Fitting a nanobody to a head decoration protein

How can a binder cover an oily patch without stranding the charges beside it? This site on a head decoration protein from Cytophagales poses that problem. Its strands and loops mix nonpolar side chains, which are best shielded from water, with acids and amides, which need water or a polar partner. All structures and binding effects here are a model's estimates, not measurements.

Target sequence: MKLLTNNNGEIEEVAPITQSTGASDASKAVQTDASGKLDASLLPTGIGADVVAIQASEALAAGDLVNIYNNAGIPSVRKAIATGPGTKAHGYVIAGVASGALANVYFDDSNNQVSGLTAGEQFLSATQAGKTTGAAPTAAGQIVQKVGVATSATTLHVNVGPAIKLA

Starting nanobody: QVQLVESGGGLVQPGGSLRLSCAASGSFRRILSVGWYRQAPGEQRESVASMFINGITLYADSVKGRFTISRDNAKNTVALQMNSLKPEDTAVYYCHARLLGSLGYEQYWGQGTQVTVSS

Co-folded model of the target and the binder:
Amino acid sequence: MKLLTNNNGEIEEVAPITQSTGASDASKAVQTDASGKLDASLLPTGIGADVVAIQASEALAAGDLVNIYNNAGIPSVRKAIATGPGTKAHGYVIAGVASGALANVYFDDSNNQVSGLTAGEQFLSATQAGKTTGAAPTAAGQIVQKVGVATSATTLHVNVGPAIKLA
Amino acid sequence: QVQLVESGGGLVQPGGSLRLSCAASGSFRRILSVGWYRQAPGEQRESVASMFINGITLYADSVKGRFTISRDNAKNTVALQMNSLKPEDTAVYYCHARLLGSLGYEQYWGQGTQVTVSS
């Protein structure tokens, strides 16, 4: 989409912005993104969900539950898995992220990038990294961590709880 | 503009303790994450401890159980309590913050404070 604008007395076409880098983007027209939404960078602080950009140490898929950890001196994010306390879930991503790229990590609200869920309480999976399961893990050394409630097969309302290590 | 100012470094004997402090000043809307990095001579800078907006903390394996990051929201300060210090902890310690400022997402570094643990 293009708009007409006056640039120092000259009429020219410009594309509206889909994200802001700060004051250098002041007084610009905005447009929705490919999903029909506004990017978080266009919103004032305190509007929208809390989000933190963290480098992904592996590729992440949309909807993955993620573990934030210190990766040999580099704060990083990886898929969470209930195989032990060190890989518990902290949040989730809503878009695929390549290894080495910054991931936007969300900590609560609705994750609509999931599929195949049974409505009800969801726990971090011990067998499928980044995924949830309706039945808590049972093996010694694994963790039980409630991560939210599935409100449909494709929507998880995320609210991560404490991780409890099984004996 | 945002400034990060570290304090609390110095010389300490092995087994001793130090408390580093980092004060943030300037114009910003929200602190997204804060933390401490360190760099020994000839080494790359490494994250020692981090705290994110939702209270999640991370520690390097080499400092877990000995170092504690904490935040005073009223004073916009973050501290690193370093206990049971070892010669391997000798380094320049840098405060780091990722902020939502007037120019969008920004990151800042302090100038560093020297910590020396004599063997």
């Amino acid at each position: 989409m293009k708009l007409l604008t006056n640039n120092n007395g000259e009429i020219e076409e410009v594309a509206p912005i889909t994200q802001s880098t700060g004051a250098s983007d002041a007084s610009k027209a905005v447009q929705t993104d490919a999903s029909g939404k506004l990017d978080a960078s266009l919103l004032p602080t305190g509007i929208g969900a809390d989000v933190v950009a963290i480098q992904a140490s592996e590729a992440l898929a949309a909807g993955d539950l993620v573990n934030i950890y210190n990766n040999a001196g580099i704060p990083s994010v990886r898929k969470a898995i209930a195989t032990g306390p060190g890989t518990k879930a902290h949040g989730y991503v809503i878009a695929g992220v390549a290894s080495g790229a910054l991931a936007n990590v969300y900590f609560d609200d609705s994750n609509n990038q999931v599929s195949g869920l049974t409505a009800g309480e969801q726990f971090l999976s011990a067998t499928q990294a980044g995924k949830t399961t309706g039945a808590a893990p049972t093996a010694a050394g694994q963790i039980v961590q409630k991560v939210g409630v599935a409100t449909s097969a494709t929507t998880l309302h995320v609210n991560v709880g404490p991780a409890i290590k099984l004996a | 503009q945002v400034q990060l100012v570290e304090s609390g470094g110095g010389l300490v004997q092995p087994g001793g303790s130090l408390r580093l402090s980092c004060a943030a000043s300037g114009s910003f809307r929200r602190i997204l994450s804060v933390g401490w990095y360190r760099q020994a001579p000839g080494e790359q800078r490494e994250s020692v401890a981090s705290m994110f907006i939702n209270g999640i903390t991370l520690y390097a394996d080499s400092v877990k159980g000995r170092f504690t990051i904490s935040r005073d929201n009223a004073k916009n300060t973050v501290a690193l309590q370093m206990n049971s210090l070892k010669p391997e902890d000798t380094a320049v310690y840098y405060c780091h913050a990722r902020l939502l400022g007037s120019l969008g997402y920004e990151q800042y570094w302090g100038q560093g404070t020297q910590v020396t643990v004599s063997s």

Residues are numbered sequentially along each chain, not by an antibody scheme. Every substitution is in the nanobody, whose binding loops are CDR1, CDR2 and CDR3. Each mutant is built on and compared with the baseline, the best design so far.

Where does a mutant with glutamate in place of Phe52 and isoleucine in place of Leu103 land relative to the baseline? Far below it, by prediction. In CDR2, Phe52 rests on the target's Val52, Ile54 and Ile68, while Leu103 in CDR3 meets target Ala23. The mutant cannot be placed reliably. Burying a charge in that oily patch is a likely cause, though neither substitution is tested alone.

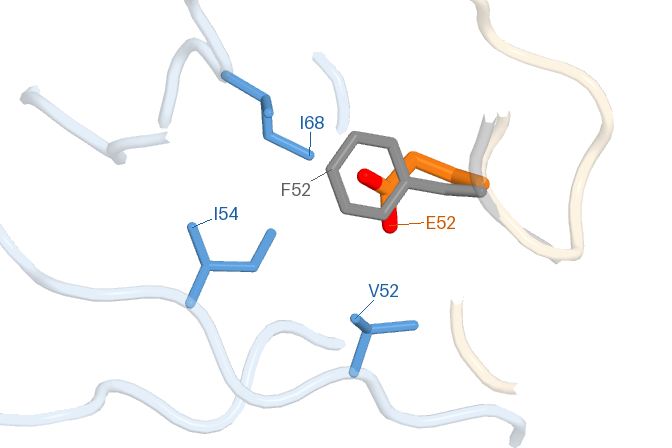
Glutamate in place of Phe52, overlaid on the earlier pose near Val52, Ile54 and Ile68, with the old side chain gray, the new one orange and target residues blue. Here and below, any dashes link polar atoms that lie close in one sampled model; a bond that most other predictions lack is treated as absent in the text.

Is it true that arginine in place of Tyr105 weakens binding? No, predicted binding is comparable. This CDR3 position trades target Ser41 for contact with Val51 and a hydrogen bond to Asn104. The pose shifts, and framework Ser47 loses a hydrogen bond to target Asn70, so gains and losses may cancel. The baseline stands.

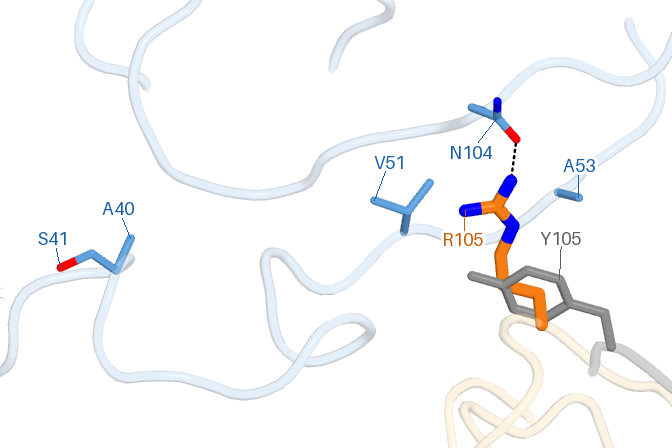
Arginine in place of Tyr105, with target Ser41, Val51 and Asn104.

Does threonine in place of Ser50, with leucine in place of Ile53, reduce affinity? Yes, sharply, the model suggests. In CDR2, Ser50 grazes target Pro75 and Ile53 leans on target Asp50. The mutant has no dependable pose, and the contacts do not explain why such mild changes cost so much.

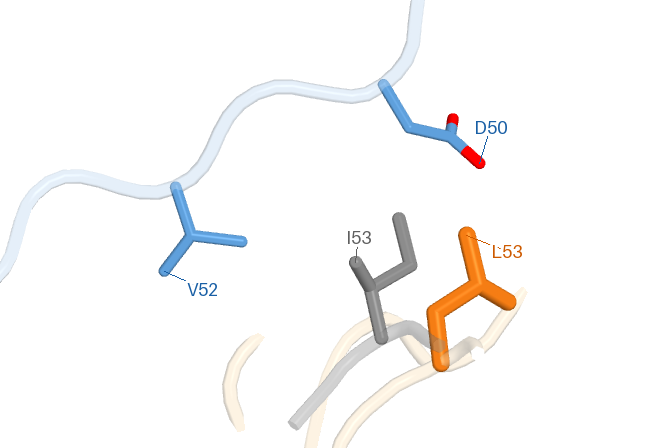
Leucine in place of Ile53, with target Asp50 and Val52.

How would you rate tryptophan in place of Leu58, with valine in place of Ser102? Strongly negative for predicted affinity. Leu58 in CDR2 lies against target Ile68 and Tyr69, whereas Ser102 in CDR3 has no lasting contact. No convincing complex emerges. The large indole may not fit, but the valine could also disturb its loop.

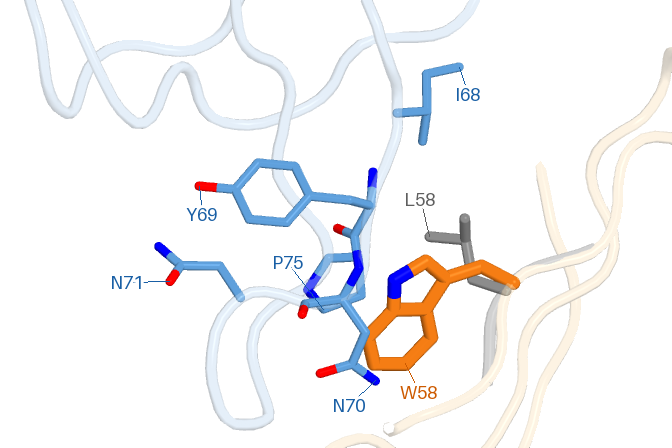
Tryptophan in place of Leu58, overlaid on the earlier pose near target Ile68, Tyr69 and Asn70.

Does methionine in place of Leu58, with phenylalanine in place of Tyr59, favor binding or disfavor it? It is predicted to disfavor it heavily. The mutant's position is uncertain. Both substitutions keep hydrophobic character, so perhaps leucine's shape against target Ile68 and Tyr69 matters, or the hydroxyl of Tyr59, a residue that only skims target Asn70.

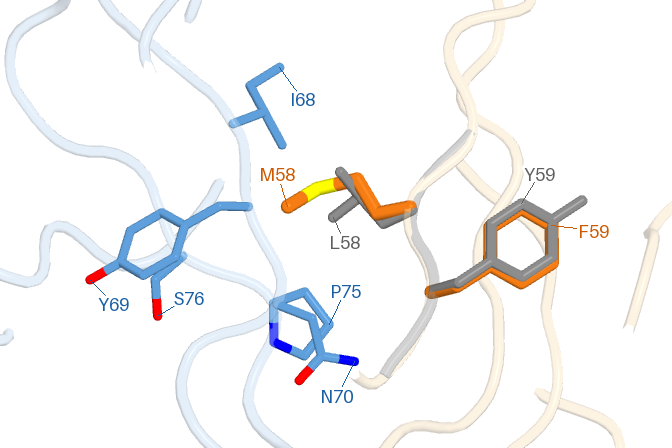
Methionine in place of Leu58 and phenylalanine in place of Tyr59, overlaid on the earlier pose near target Ile68, Tyr69 and Asn70.

Before you order leucine in place of Ile56 with phenylalanine in place of Leu58, should you expect binding to suffer? Yes, severely, in the model. Ile56 in CDR2 sits against target His90 and Phe107, and Leu58 covers the neighboring patch. With both reshaped, no reliable pose remains. Being nonpolar is apparently not enough along this stretch.

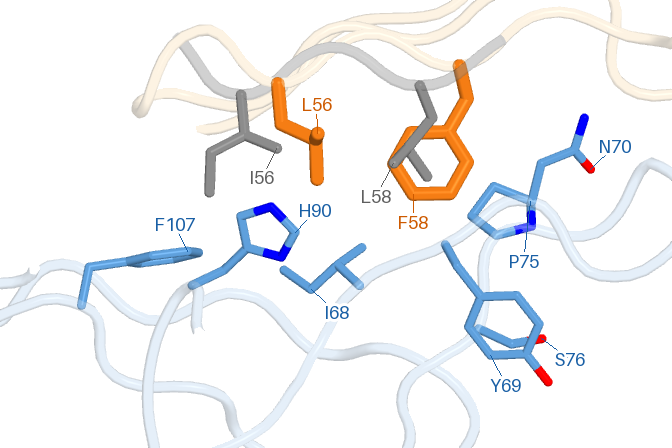
Leucine in place of Ile56 and phenylalanine in place of Leu58, with target Ile68, Tyr69, His90 and Phe107.

Where does glutamine in place of Arg98, with proline in place of Gly104, land against the baseline? Above it in predicted binding. In CDR3, Arg98 only brushes target Ala53, but glutamine nestles against it and hydrogen-bonds to its backbone, as a neutral amide can at an exposed strand. Pro104 gives up glycine's faint touch on target Gly22 but may stiffen the loop. The pose shifts, costing the Ser47 bond to target Asn70 and Leu100's contact with target Thr45. Credit cannot be divided, and both substitutions enter the baseline.

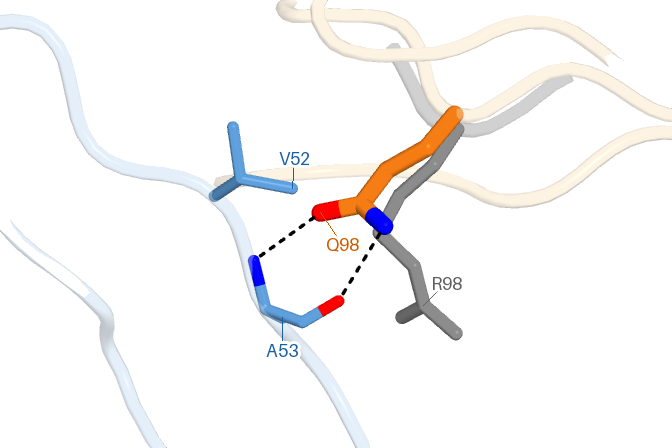
Glutamine in place of Arg98, with target Val52 and Ala53 and the old binder overlaid on the new pose.

Is it true that phenylalanine in place of Arg29, with arginine in place of Ser33, binds more poorly? Yes, that is the prediction. In CDR1, Arg29 now lies against target Ser41, while phenylalanine merely grazes Thr45. Ser33 skims target Val52, and arginine only skims Ala53, Ile54 and Pro75. The pose shifts, and the added bulk seems to buy no firm contact.

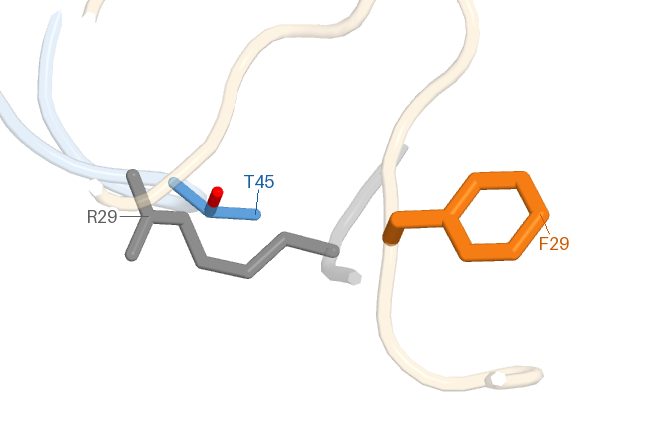
Phenylalanine in place of Arg29, with target Thr45 and the old binder overlaid on the new pose.

Does glutamine in place of Phe52, with arginine in place of Ile53, reduce affinity? Yes, the computed drop is large, and the mutant finds no trustworthy pose. Arginine might seem suited to target Asp50, which Ile53 touches, but the ring covering target Val52, Ile54 and Ile68 is gone. Losing that cover would explain both Phe52 mutants, although each carries another substitution.

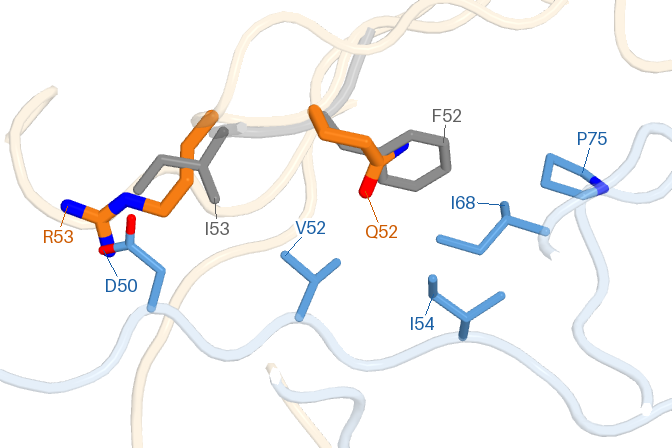
Glutamine in place of Phe52 and arginine in place of Ile53, overlaid on the earlier pose near target Asp50, Val52, Ile54 and Ile68.

Is alanine in place of Asn54 positive, negative or null for affinity? Null, the model suggests. Asn54 in CDR2 touches target Phe107, and alanine keeps no regular contact. The asparagine's contact therefore seems to contribute little, and the baseline is unchanged.

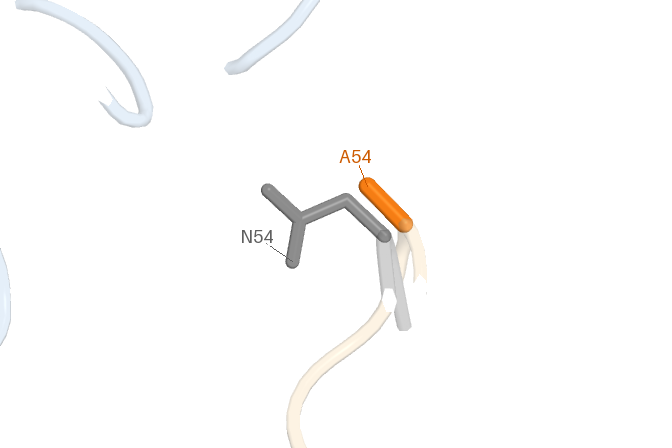
Alanine in place of Asn54, with no target residue close enough to draw.

Does leucine in place of Arg29, with asparagine in place of Tyr59, favor or disfavor binding? Neither, by prediction. Leucine loses Arg29's contact with target Ser41, and asparagine brushes target Asn70 much as tyrosine does. Both positions look peripheral, and neither substitution is kept.

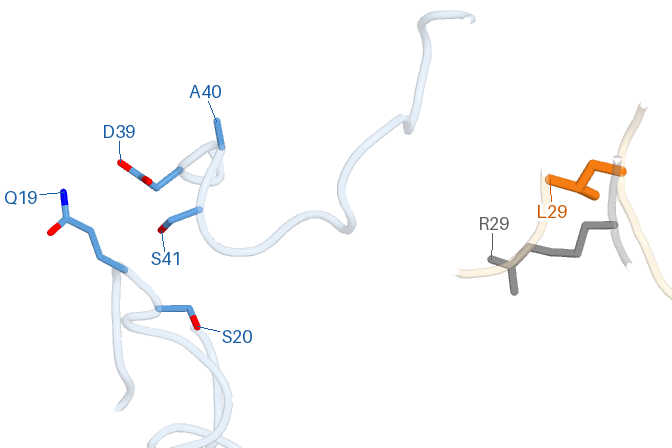
Leucine in place of Arg29, with target Asp39, Ala40 and Ser41.

Would tyrosine in place of Ile56, with tryptophan in place of Gln98, hurt binding if you ordered it? Yes, it is expected to hurt greatly. The mutant cannot be positioned with confidence. Tyrosine may crowd target His90 and Phe107, where isoleucine fits, and tryptophan removes the amide that bonds to target Ala53. Either could be responsible.

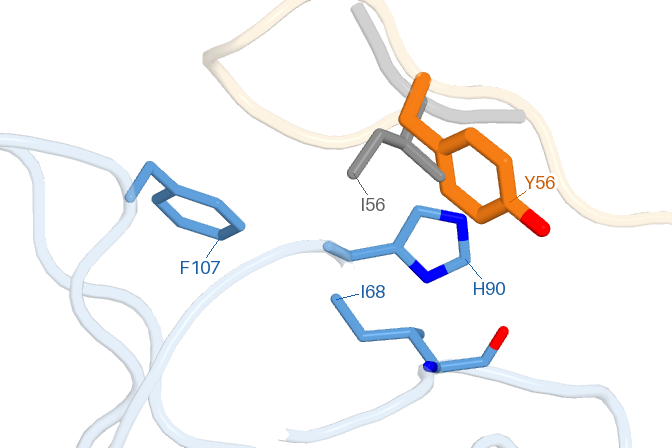
Tyrosine in place of Ile56, overlaid on the earlier pose near target Ile68, His90 and Phe107.

Where does phenylalanine in place of both Leu32 and Ser50 land? Far below the baseline in the prediction. Leu32 in CDR1 lightly touches target Val51 and Val52, and Ser50 lightly touches Pro75. The mutant has no credible pose, perhaps because a light contact need not mean there is room for a ring.

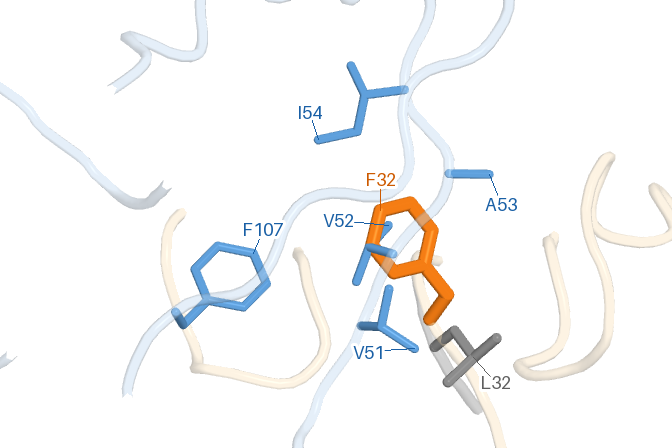
Phenylalanine in place of Leu32, overlaid on the earlier pose near target Val51, Val52 and Ala53.

Is it true that valine in place of Asn54, with histidine in place of Leu58, weakens binding? No, modelled binding is about the same. Valine keeps the contact with target Phe107, while histidine leaves target Ile68 and Tyr69 for Asn70. Leu58 can thus be replaced, though here the nanobody adopts a different pose. The baseline stays.

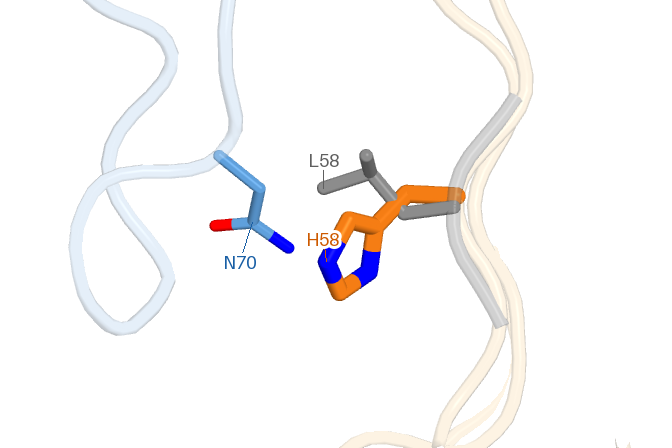
Histidine in place of Leu58, with target Asn70 and the old binder overlaid on the new pose.

Does phenylalanine in place of Ser33, with isoleucine in place of Gln98, reduce affinity? Yes, it is predicted to. The nanobody sits differently, with Phe33 against target Asn70 and Pro75 rather than near Val52, and Ile98 also on Pro75. Isoleucine's side chain cannot bond to the backbone of target Ala53, and the new contacts apparently do not compensate.

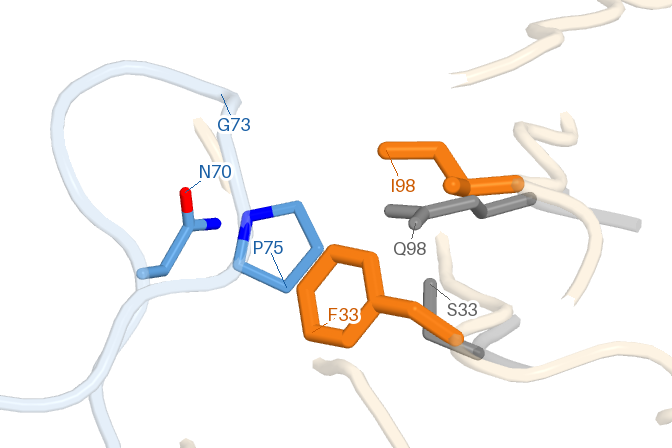
Phenylalanine in place of Ser33 and isoleucine in place of Gln98, with target Asn70, Gly73 and Pro75 and the old binder overlaid on the new pose.

How would you rate arginine in place of both Asn54 and Tyr105? Positive for predicted affinity. Arg54 keeps the contact with target Phe107 and adds salt bridges to Asp50 and Asp108, a natural match for a long, positive side chain. Position 105 exchanges contacts with target Ala53 and Asn104 for one with Val51 and a hydrogen bond to Asn104. Ile53 also gains target Val52. Arg105 alone was neutral earlier, which points toward Arg54, but that was on another baseline. Both are carried forward.

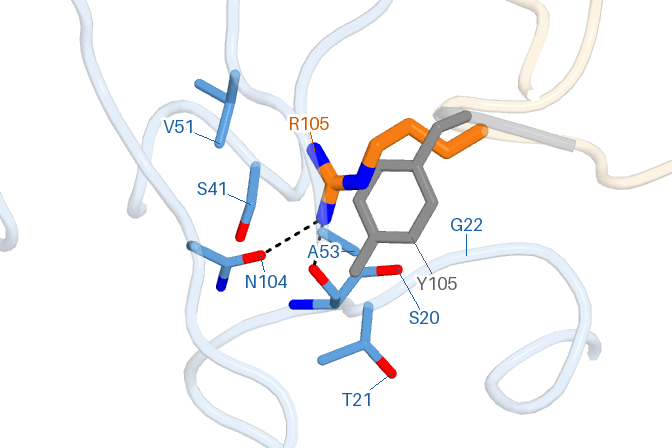
Arginine in place of Tyr105, with target Val51, Ala53 and Asn104 and the old binder overlaid on the new pose.

Does proline in place of Ser102 favor or disfavor binding? It favors it, according to the model, and joins the baseline. Neither residue holds on to the target, so proline probably acts by restricting the CDR3 backbone. As the pose shifts, Leu103 reaches target Val51, Arg105 swaps its hydrogen bond from target Asn104 to the Val51 backbone, and Arg54 settles against target Asp50.

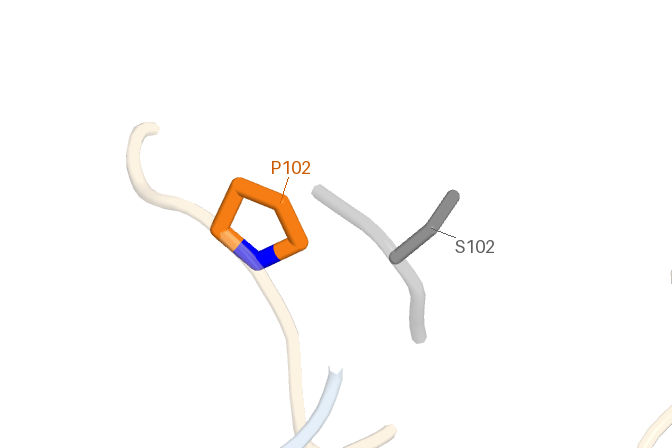
Proline in place of Ser102, with no target residue close enough to draw.

Before you order asparagine in place of Leu32 with isoleucine in place of Gln98, should you expect binding to suffer? Yes, predicted binding falls. Leu32 now rests on target Asp50, whereas asparagine contacts Val52 and takes over the backbone bond to Ala53, and Ile98 has no lasting partner. The shifted pose gains contacts for Ser47 and Leu58, but Leu103 and Arg105 release target Val51, and framework Tyr37 leaves target Pro75. Restoring one hydrogen bond seems insufficient.

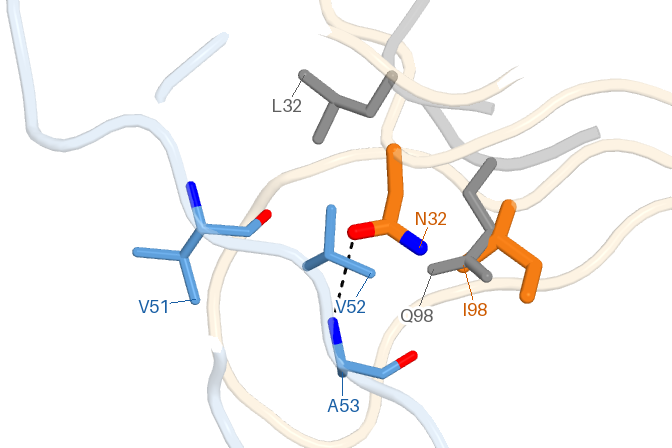
Asparagine in place of Leu32 and isoleucine in place of Gln98, with target Val51, Val52 and Ala53 and the old binder overlaid on the new pose.

The best design overall thus carries Arg54, Gln98, Pro102, Pro104 and Arg105. It is predicted to bind far better than the starting nanobody, with a confidently modelled interface.

Final sequence: QVQLVESGGGLVQPGGSLRLSCAASGSFRRILSVGWYRQAPGEQRESVASMFIRGITLYADSVKGRFTISRDNAKNTVALQMNSLKPEDTAVYYCHAQLLGPLPREQYWGQGTQVTVSS

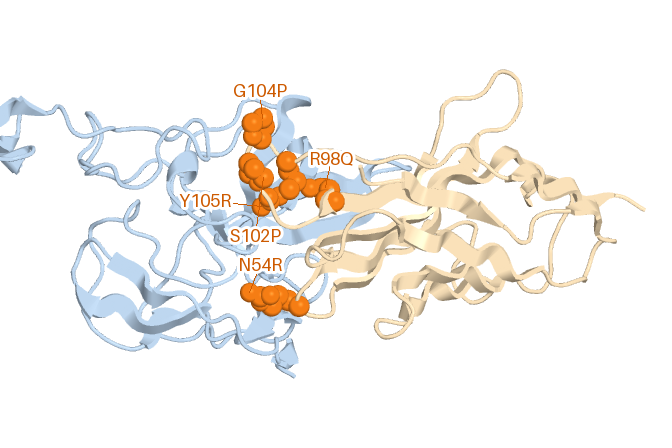
The final complex, with the target pale blue, the binder pale orange and side chains that differ from the start as orange spheres.

For this target, the predictions favor a closely fitted nonpolar CDR2: Phe52 on target Val52, Ile54 and Ile68, Ile53 on Asp50, Val52 and Phe107, Ile56 on His90 and Phe107, and Leu58 on Ile68, Tyr69 and Asn70. Beside it they favor positive charge, with Arg30 and Arg54 meeting target Asp50 and Arg54 also reaching Asp108. Framework Tyr37 and Ser47 hold the region around target Asn70, Gly73 and Pro75.

In CDR3, they favor side chains that bond to the target's backbone, Gln98 at Ala53 and Arg105 at Val51, in a loop apparently braced by proline. Positions 29 and 59 look more forgiving. The changes to avoid, though all are seen only in pairs, are polar residues at 52, bulky ones at 33, 50 and 56, and nonpolar replacements for Gln98. Even conservative swaps in CDR2 deserve caution.